The starting design is a 116-residue nanobody that sets all three CDR loops against a YlxR domain-containing protein from Actinomycetota. Structures and binding effects alike are model predictions, and experiments might show otherwise.

Target sequence: MNRAASSATSQAKSRRTCAGCGRKAPQGELIRFVAHEGALSPARKLPGRGVYTCRRLACFERAAARSAFSRVLRQTVRVDPALRRLYTDANG

Starting design: QLQLVESGGGLVQAGGSMRLSCAASGSISNYLMGWHRQAPGKQRELVAAIFNGLIIYDDSVKGRFTISRDNTKNTVYLQMNSLKVEDTAVYYCARENLAVPDSDYWGQGTQVTVSS

This is the structural model for those sequences.
């Protein structure tokens, strides 16, 4: 039995907390953001501290309204309104 | 039926420079556009990304590579300076929709080979 295979399987199931609603979900079901030059920036595979939301626009807007992005990232970030374009459940 | 076409790859000496281009057949506004690379025997990894003026670099290329875009030409660029042998890879352009699984578009790739 190979520890590397077991470790890879565990990370594929890694969970993160949505900064909007607080729900835990596998990373692949969430949108990841990082801080870059003072701005909240979408990133899927970059290393470093990230903040996550469900794919629901409501979660993004709640996180923004509560300043959760800056709190989780431990620095102030500007949130570009165009980021709302990333959310498909915004149809609701 | 968005098409992404990379160009500008080739052979270059270590320490040299090269500029890659990615021409899109449709709009790239409000999408995450990215350059990814895949070296032999490795997984594809993100190199740089741009979204509506927000720019992100992998740490291994920060300070050496510059991503930019020209919205009037629906084209994304990667300027690569101070190239290293470890930058050798096939470079792919992608238009990603992070909120919708399986809705990404990828180019065919362009080979970059850095010789010592």
């Amino acid at each position: 039995m190979n520890r590397a295979a077991s470790s890879a399987t565990s990370q594929a199931k890694s969970r993160r907390t949505c900064a909007g609603c607080g729900r835990k979900a596998p990373q692949g079901e969430l949108i990841r953001f990082v801080a870059h030059e003072g701005a909240l920036s979408p990133a899927r595979k970059l290393p470093g501290r990230g903040v996550y939301t469900c794919r629901r626009l409501a979660c993004f807007e709640r996180a923004a309204a509560r300043s959760a992005f800056s709190r989780v990232l431990r620095q102030t970030v500007r949130v570009d309104p165009a980021l709302r374009r990333l959310y498909t459940d915004a149809n609701g | 039926q968005l098409q992404l076409v990379e160009s500008g790859g080739g052979l270059v000496q270590a320490g040299g420079s090269m500029r890659l281009s990615c021409a899109a057949s449709g709009s790239i506004s409000n999408y995450l556009m990215g350059w990814h690379r895949q070296a032999p025997g490795k997984q594809r990894e993100l190199v740089a990304a741009i979204f509506n003026g927000l720019i992100i670099y992998d740490d291994s290329v920060k300070g050496r590579f510059t991503i930019s875009r020209d919205n009037t030409k629906n084209t994304v660029y990667l300027q690569m300076n101070s190239l290293k042998v470890e930058d050798t890879a096939v470079y792919y352009c992608a238009r990603e929709n992070l909120a919708v699984p399986d809705s990404d578009y990828w180019g065919q790739g362009t080979q970059v080979t850095v010789s010592s």

Numbering is sequential along each chain. In CDR2, Phe51 rests on a nonpolar patch between a target strand and helix, with Asn52, Leu54 and Ile56 alongside. In CDR3, Glu96 and Asp104 form salt bridges with target Arg44. Each round mutates the parent sequence, the best design so far, and only improvements carry forward.

The first round puts valine in place of Phe51, which contacts target Pro42, Ala82, Leu83 and Leu86. The variant is expected to fall far short of the parent sequence in binding. No reliable pose emerges, perhaps because valine cannot span the patch.

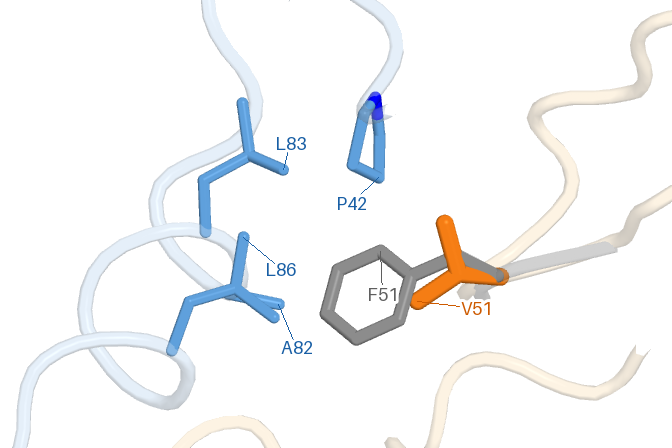
Valine (orange) in place of Phe51 (gray), overlaid on the parent pose beside target Pro42, Ala82, Leu83 and Leu86 (blue). Here and below, any dashes link polar atoms that lie close in one sampled model; the description keeps to bonds found in a majority of the models.

Round two combines leucine in place of Phe51, glycine in place of Leu32, which grazes target Pro42, and leucine in place of Asp58, which lacks a steady contact. Relative to the parent sequence, these are predicted to strongly disfavor complex formation. The pose is uncertain, and the three effects cannot be separated.

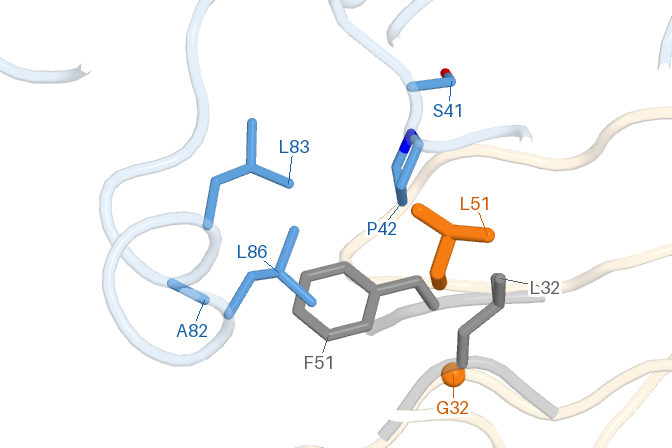
Leucine in place of Phe51 and glycine in place of Leu32, overlaid near target Pro42 and Leu86.

Round three puts glycine in place of Ala99, which lightly touches target Ile31, Arg55 and Leu86. The binder is expected to bind about as tightly. Gly99 makes a backbone hydrogen bond to target Arg55, a gain possibly offset by added flexibility. Alanine stays.

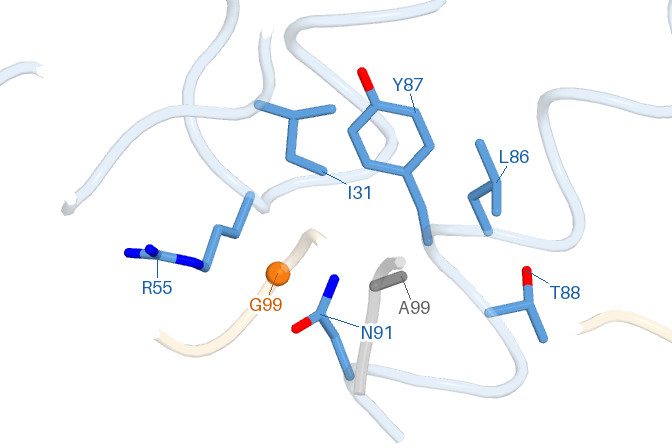
Glycine in place of Ala99, with target Ile31, Arg55 and Leu86.

Round four sets isoleucine in place of Phe51 on the nonpolar patch. Predicted affinity is far lower than that of the parent sequence. The binder finds no dependable placement, suggesting that hydrophobicity alone cannot replace the flat ring.

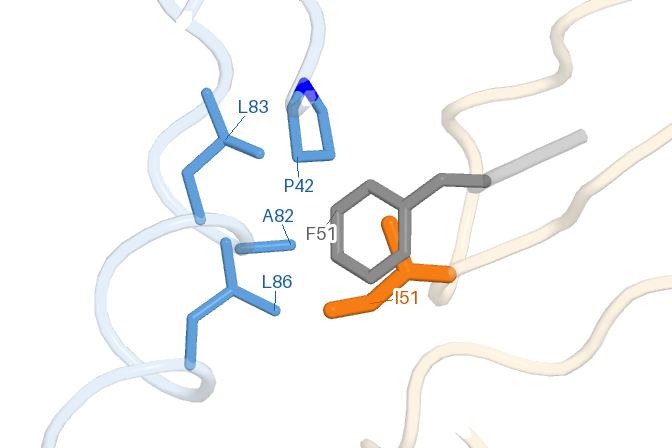
Isoleucine in place of Phe51, with target Pro42, Leu83 and Leu86.

Round five tests leucine in place of Phe51 alone, on the same patch. The computed effect on binding is unfavorable, though milder than with valine or isoleucine. The pose is again unresolved, but leucine, branching farther from the backbone, may mimic phenylalanine somewhat better.

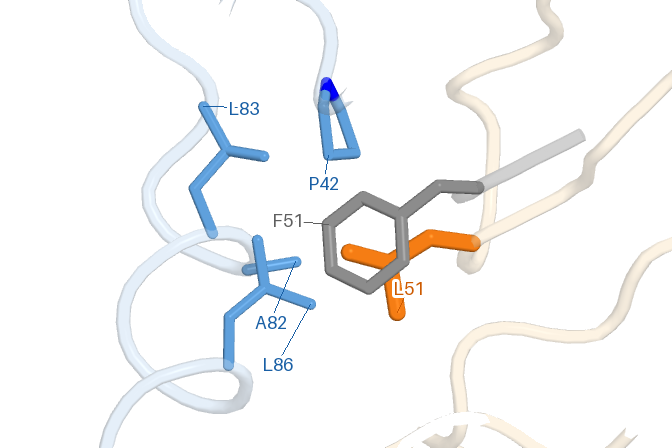
Leucine in place of Phe51, with target Pro42, Leu83 and Leu86.

Round six puts phenylalanine in place of Leu98, a CDR3 residue lying against target Pro42 and Arg44. Given this mutation, the variant is expected to surpass the parent sequence in binding, and it is kept. The pose shifts: Phe98 additionally reaches target Ile31 and Leu86 and makes a backbone hydrogen bond to Arg55, while binder Ala99 bonds backbone to backbone with target Leu86. The larger ring probably covers this nonpolar surface more fully.

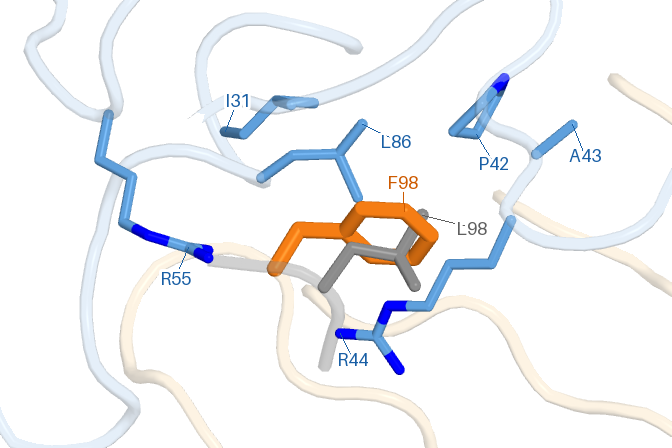
Phenylalanine in place of Leu98, with target Ile31, Pro42, Arg44 and Leu86.

Round seven puts phenylalanine in place of Tyr57, which brushes target His36 from CDR2. Removing the hydroxyl is predicted to favor complex formation, and the mutation carries forward. Phe57 makes a backbone hydrogen bond to that histidine, so the benefit may lie in how the main chain settles.

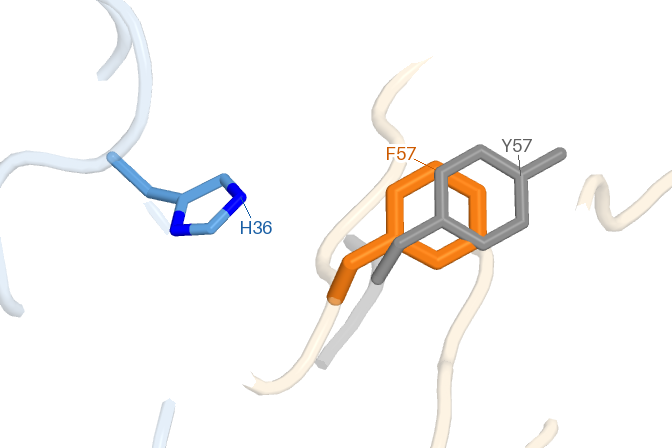
Phenylalanine in place of Tyr57, with target His36.

Round eight introduces glycine in place of Asn52, which contacts target Ala82; phenylalanine in place of Asn97, which has a backbone hydrogen bond to target Arg44; and methionine in place of the well-packed Phe98. The binder is expected to bind much less tightly. Gly52 loses contact, Phe97 meets target Asp89 and Ala90, and Met98 preserves the packing. Backbone hydrogen bonds vanish at binder positions 97, 98 and 99, which may explain the joint loss.

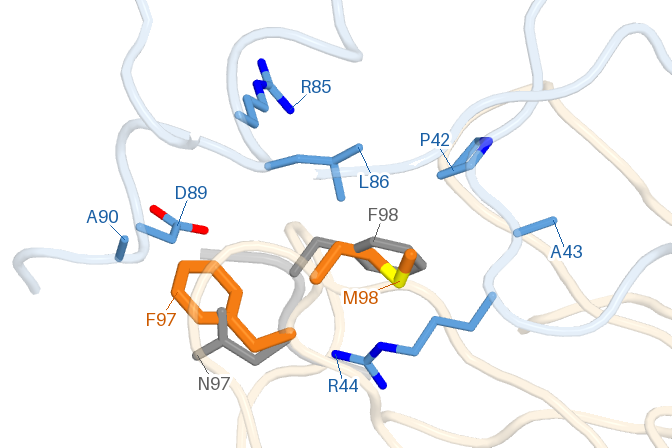
Methionine in place of Phe98 and phenylalanine in place of Asn97, with target Arg44, Leu86 and Asp89.

Round nine puts glutamate in place of Phe51, now against target Ala82, Leu83, Arg85 and Leu86; isoleucine in place of Leu54, against target Ser41; and valine in place of Ile55, which skims target His36. Predicted affinity is far lower. No convincing pose remains, plausibly because a charge faces nonpolar surface, although no mutation is isolated.

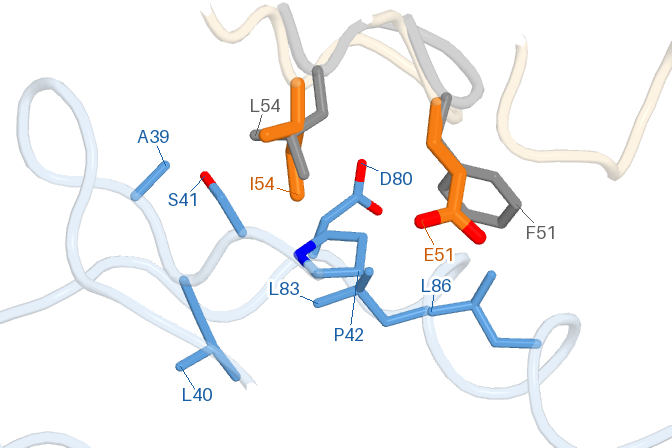
Glutamate in place of Phe51 and isoleucine in place of Leu54, overlaid near target Ser41, Leu83 and Leu86.

Round ten puts isoleucine in place of Ser29, a CDR1 residue without a stable partner. Essentially no effect on binding is predicted, so serine stays. Ile29 only grazes target Arg85, probably too lightly to matter.

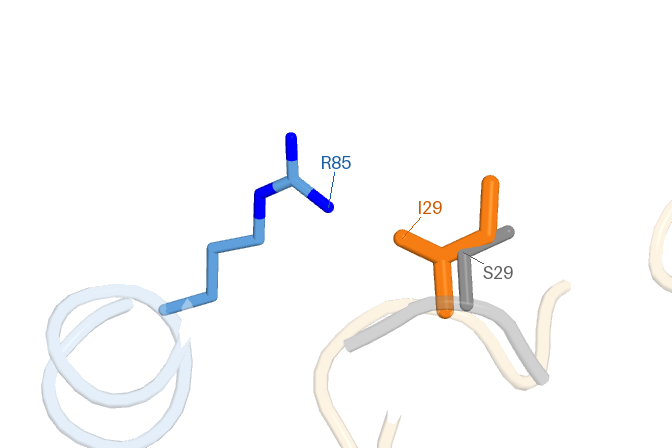
Isoleucine in place of Ser29, with target Arg85.

Round eleven sets lysine in place of Phe51, against the target helix. The variant is expected to fall far below the parent sequence in binding. It has no trustworthy pose; a positive charge likely suits neither the target's leucines nor its Arg85.

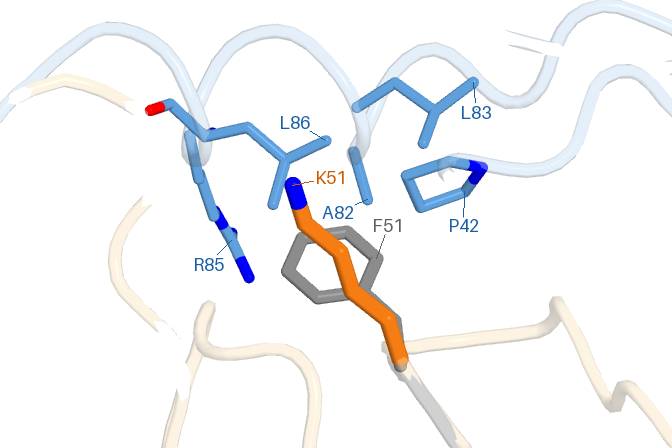
Lysine in place of Phe51, overlaid near target Leu83, Arg85 and Leu86.

Round twelve combines serine in place of Phe51 on that helix; phenylalanine in place of Asn30, which contacts target Arg85; and tryptophan in place of Ala99, which bonds to target Leu86 and rests on Tyr87. Together they are predicted to strongly disfavor complex formation. With the pose unsettled, loss of the Phe51 ring and crowding by the larger residues both remain possible causes.

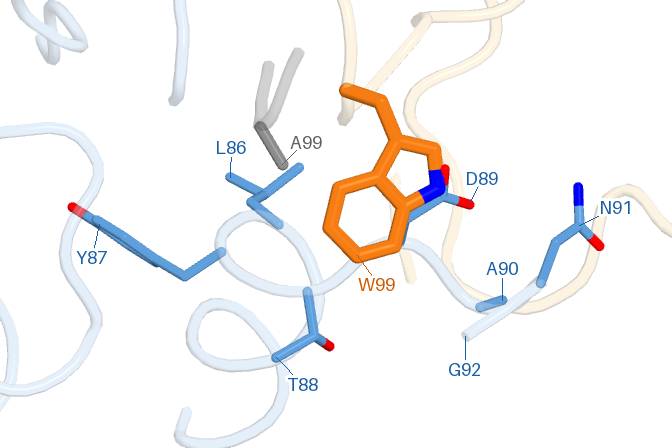
Tryptophan in place of Ala99, overlaid near target Leu86, Tyr87 and Thr88.

Round thirteen puts serine in place of Pro101, which leans on target Arg55. With serine, the binder is expected to bind far less tightly. No clear pose survives, suggesting that proline shapes CDR3 as well as supplying a contact.

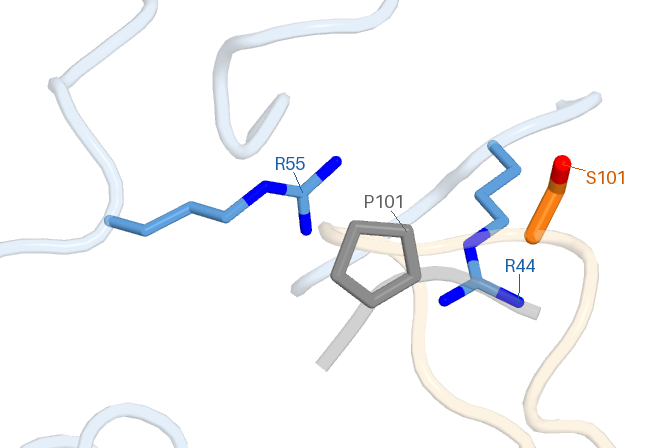
Serine in place of Pro101, overlaid near target Arg44 and Arg55.

Round fourteen puts arginine in place of Phe57, which has the backbone hydrogen bond to target His36. Modelled affinity is higher, and the variant becomes the parent sequence. Arg57 keeps that bond and adds a salt bridge to target Glu37, apparently outweighing the loss of the bond between binder Ala99 and target Leu86.

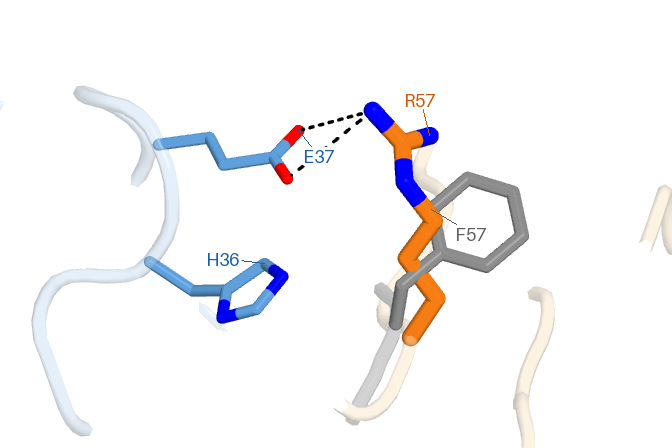
Arginine in place of Phe57, with target His36 and Glu37.

Round fifteen puts aspartate in place of Asn97, the backbone hydrogen-bonding partner of target Arg44. The predicted effect on binding is unfavorable. The bond persists, so the contacts do not explain the result.

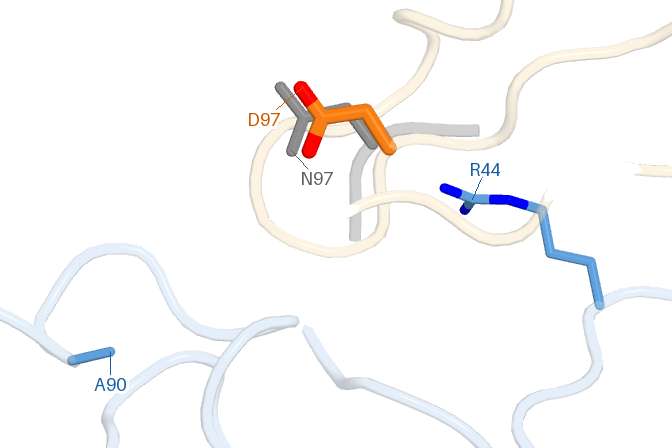
Aspartate in place of Asn97, with target Arg44 and Ala90.

Round sixteen brings isoleucine in place of Ser29, which by now has a backbone hydrogen bond to target Arg85; alanine in place of Asn52, against target Ala82; and isoleucine in place of Leu54, against target Ser41. The variant is expected to surpass the parent sequence in binding, and all three are kept. Ile29 retains its bond and packs against the arginine, Ala52 makes only glancing contacts, and Ile54 also reaches target Asp80 and Leu83. Binder Phe98 gains target Ala43, while binder Leu32 leaves target Pro42. Broader packing is a plausible cause, but the credit cannot be divided.

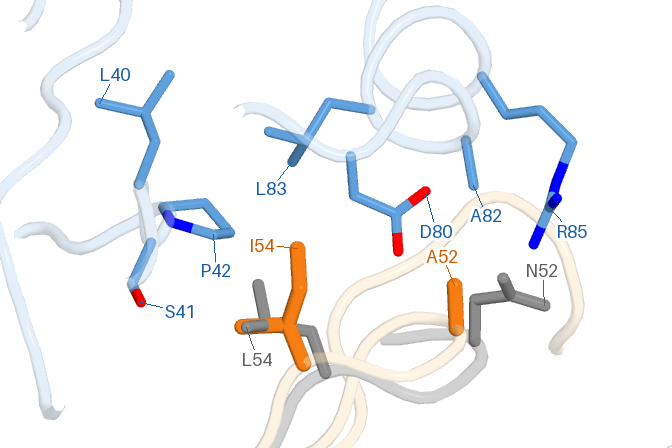
Isoleucine in place of Leu54 and alanine in place of Asn52, with target Ser41, Asp80, Ala82 and Leu83.

Round seventeen brings proline in place of Ala52, which skims target Asp80, Ala82 and Arg85; phenylalanine in place of Arg57, bonded to target His36; and isoleucine in place of Phe98, which spans target Ile31, Pro42 to Arg44, and Leu86. Relative to the parent sequence, these are predicted to strongly disfavor complex formation. Pro52 makes little contact and Ile98 keeps most of the packing, but backbone hydrogen bonds to target His36, Arg55 and Arg85 disappear, suggesting that all three loops loosen.

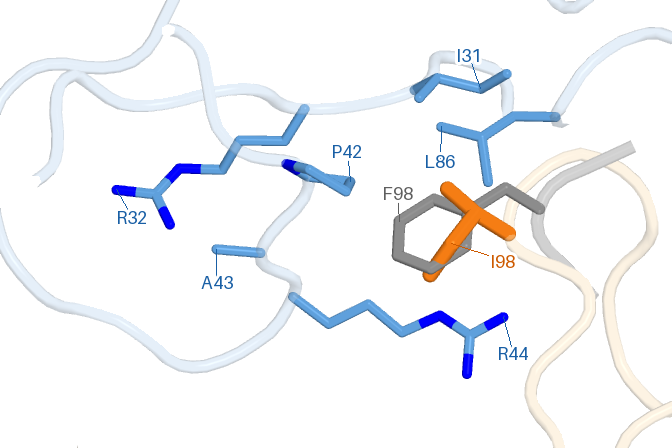
Isoleucine in place of Phe98, with target Ile31, Pro42, Arg44 and Leu86.

The best design is that of round sixteen, carrying Ile29, Ala52, Ile54, Arg57 and Phe98. It is predicted to bind far better than the start, through a confidently modelled interface.

Final design: QLQLVESGGGLVQAGGSMRLSCAASGSIINYLMGWHRQAPGKQRELVAAIFAGIIIRDDSVKGRFTISRDNTKNTVYLQMNSLKVEDTAVYYCARENFAVPDSDYWGQGTQVTVSS

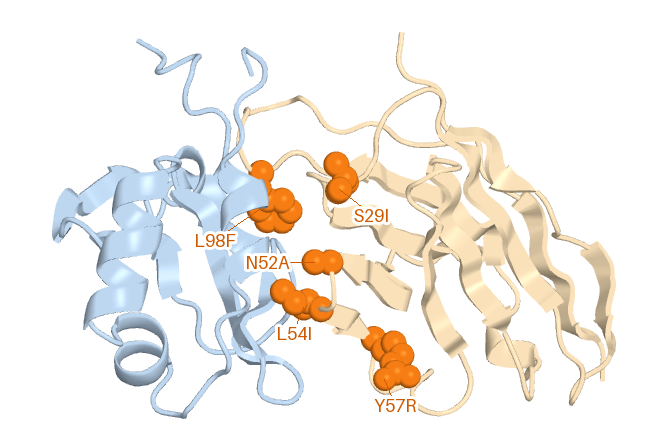
The final complex, with the target pale blue, the binder pale orange and side chains changed from the start as orange spheres.

The predictions favor phenylalanine at binder positions 51 and 98, covering the nonpolar surface around target Leu86, and proline at 101 against target Arg55. Isoleucines at 29 and 54, with alanine at 52, are favored as a set. Arginine is the best residue tried at 57, although in the final model it keeps only its backbone hydrogen bond to target His36, and binder Lys62 pairs with target Glu37. The binder's Glu96 and Asp104, never varied, supply negative charge to target Arg44, while neutral asparagine is preferred to aspartate at 97. The predictions argue against aliphatic or charged residues at 51, serine at 101, and combinations that strip several backbone hydrogen bonds from the interface.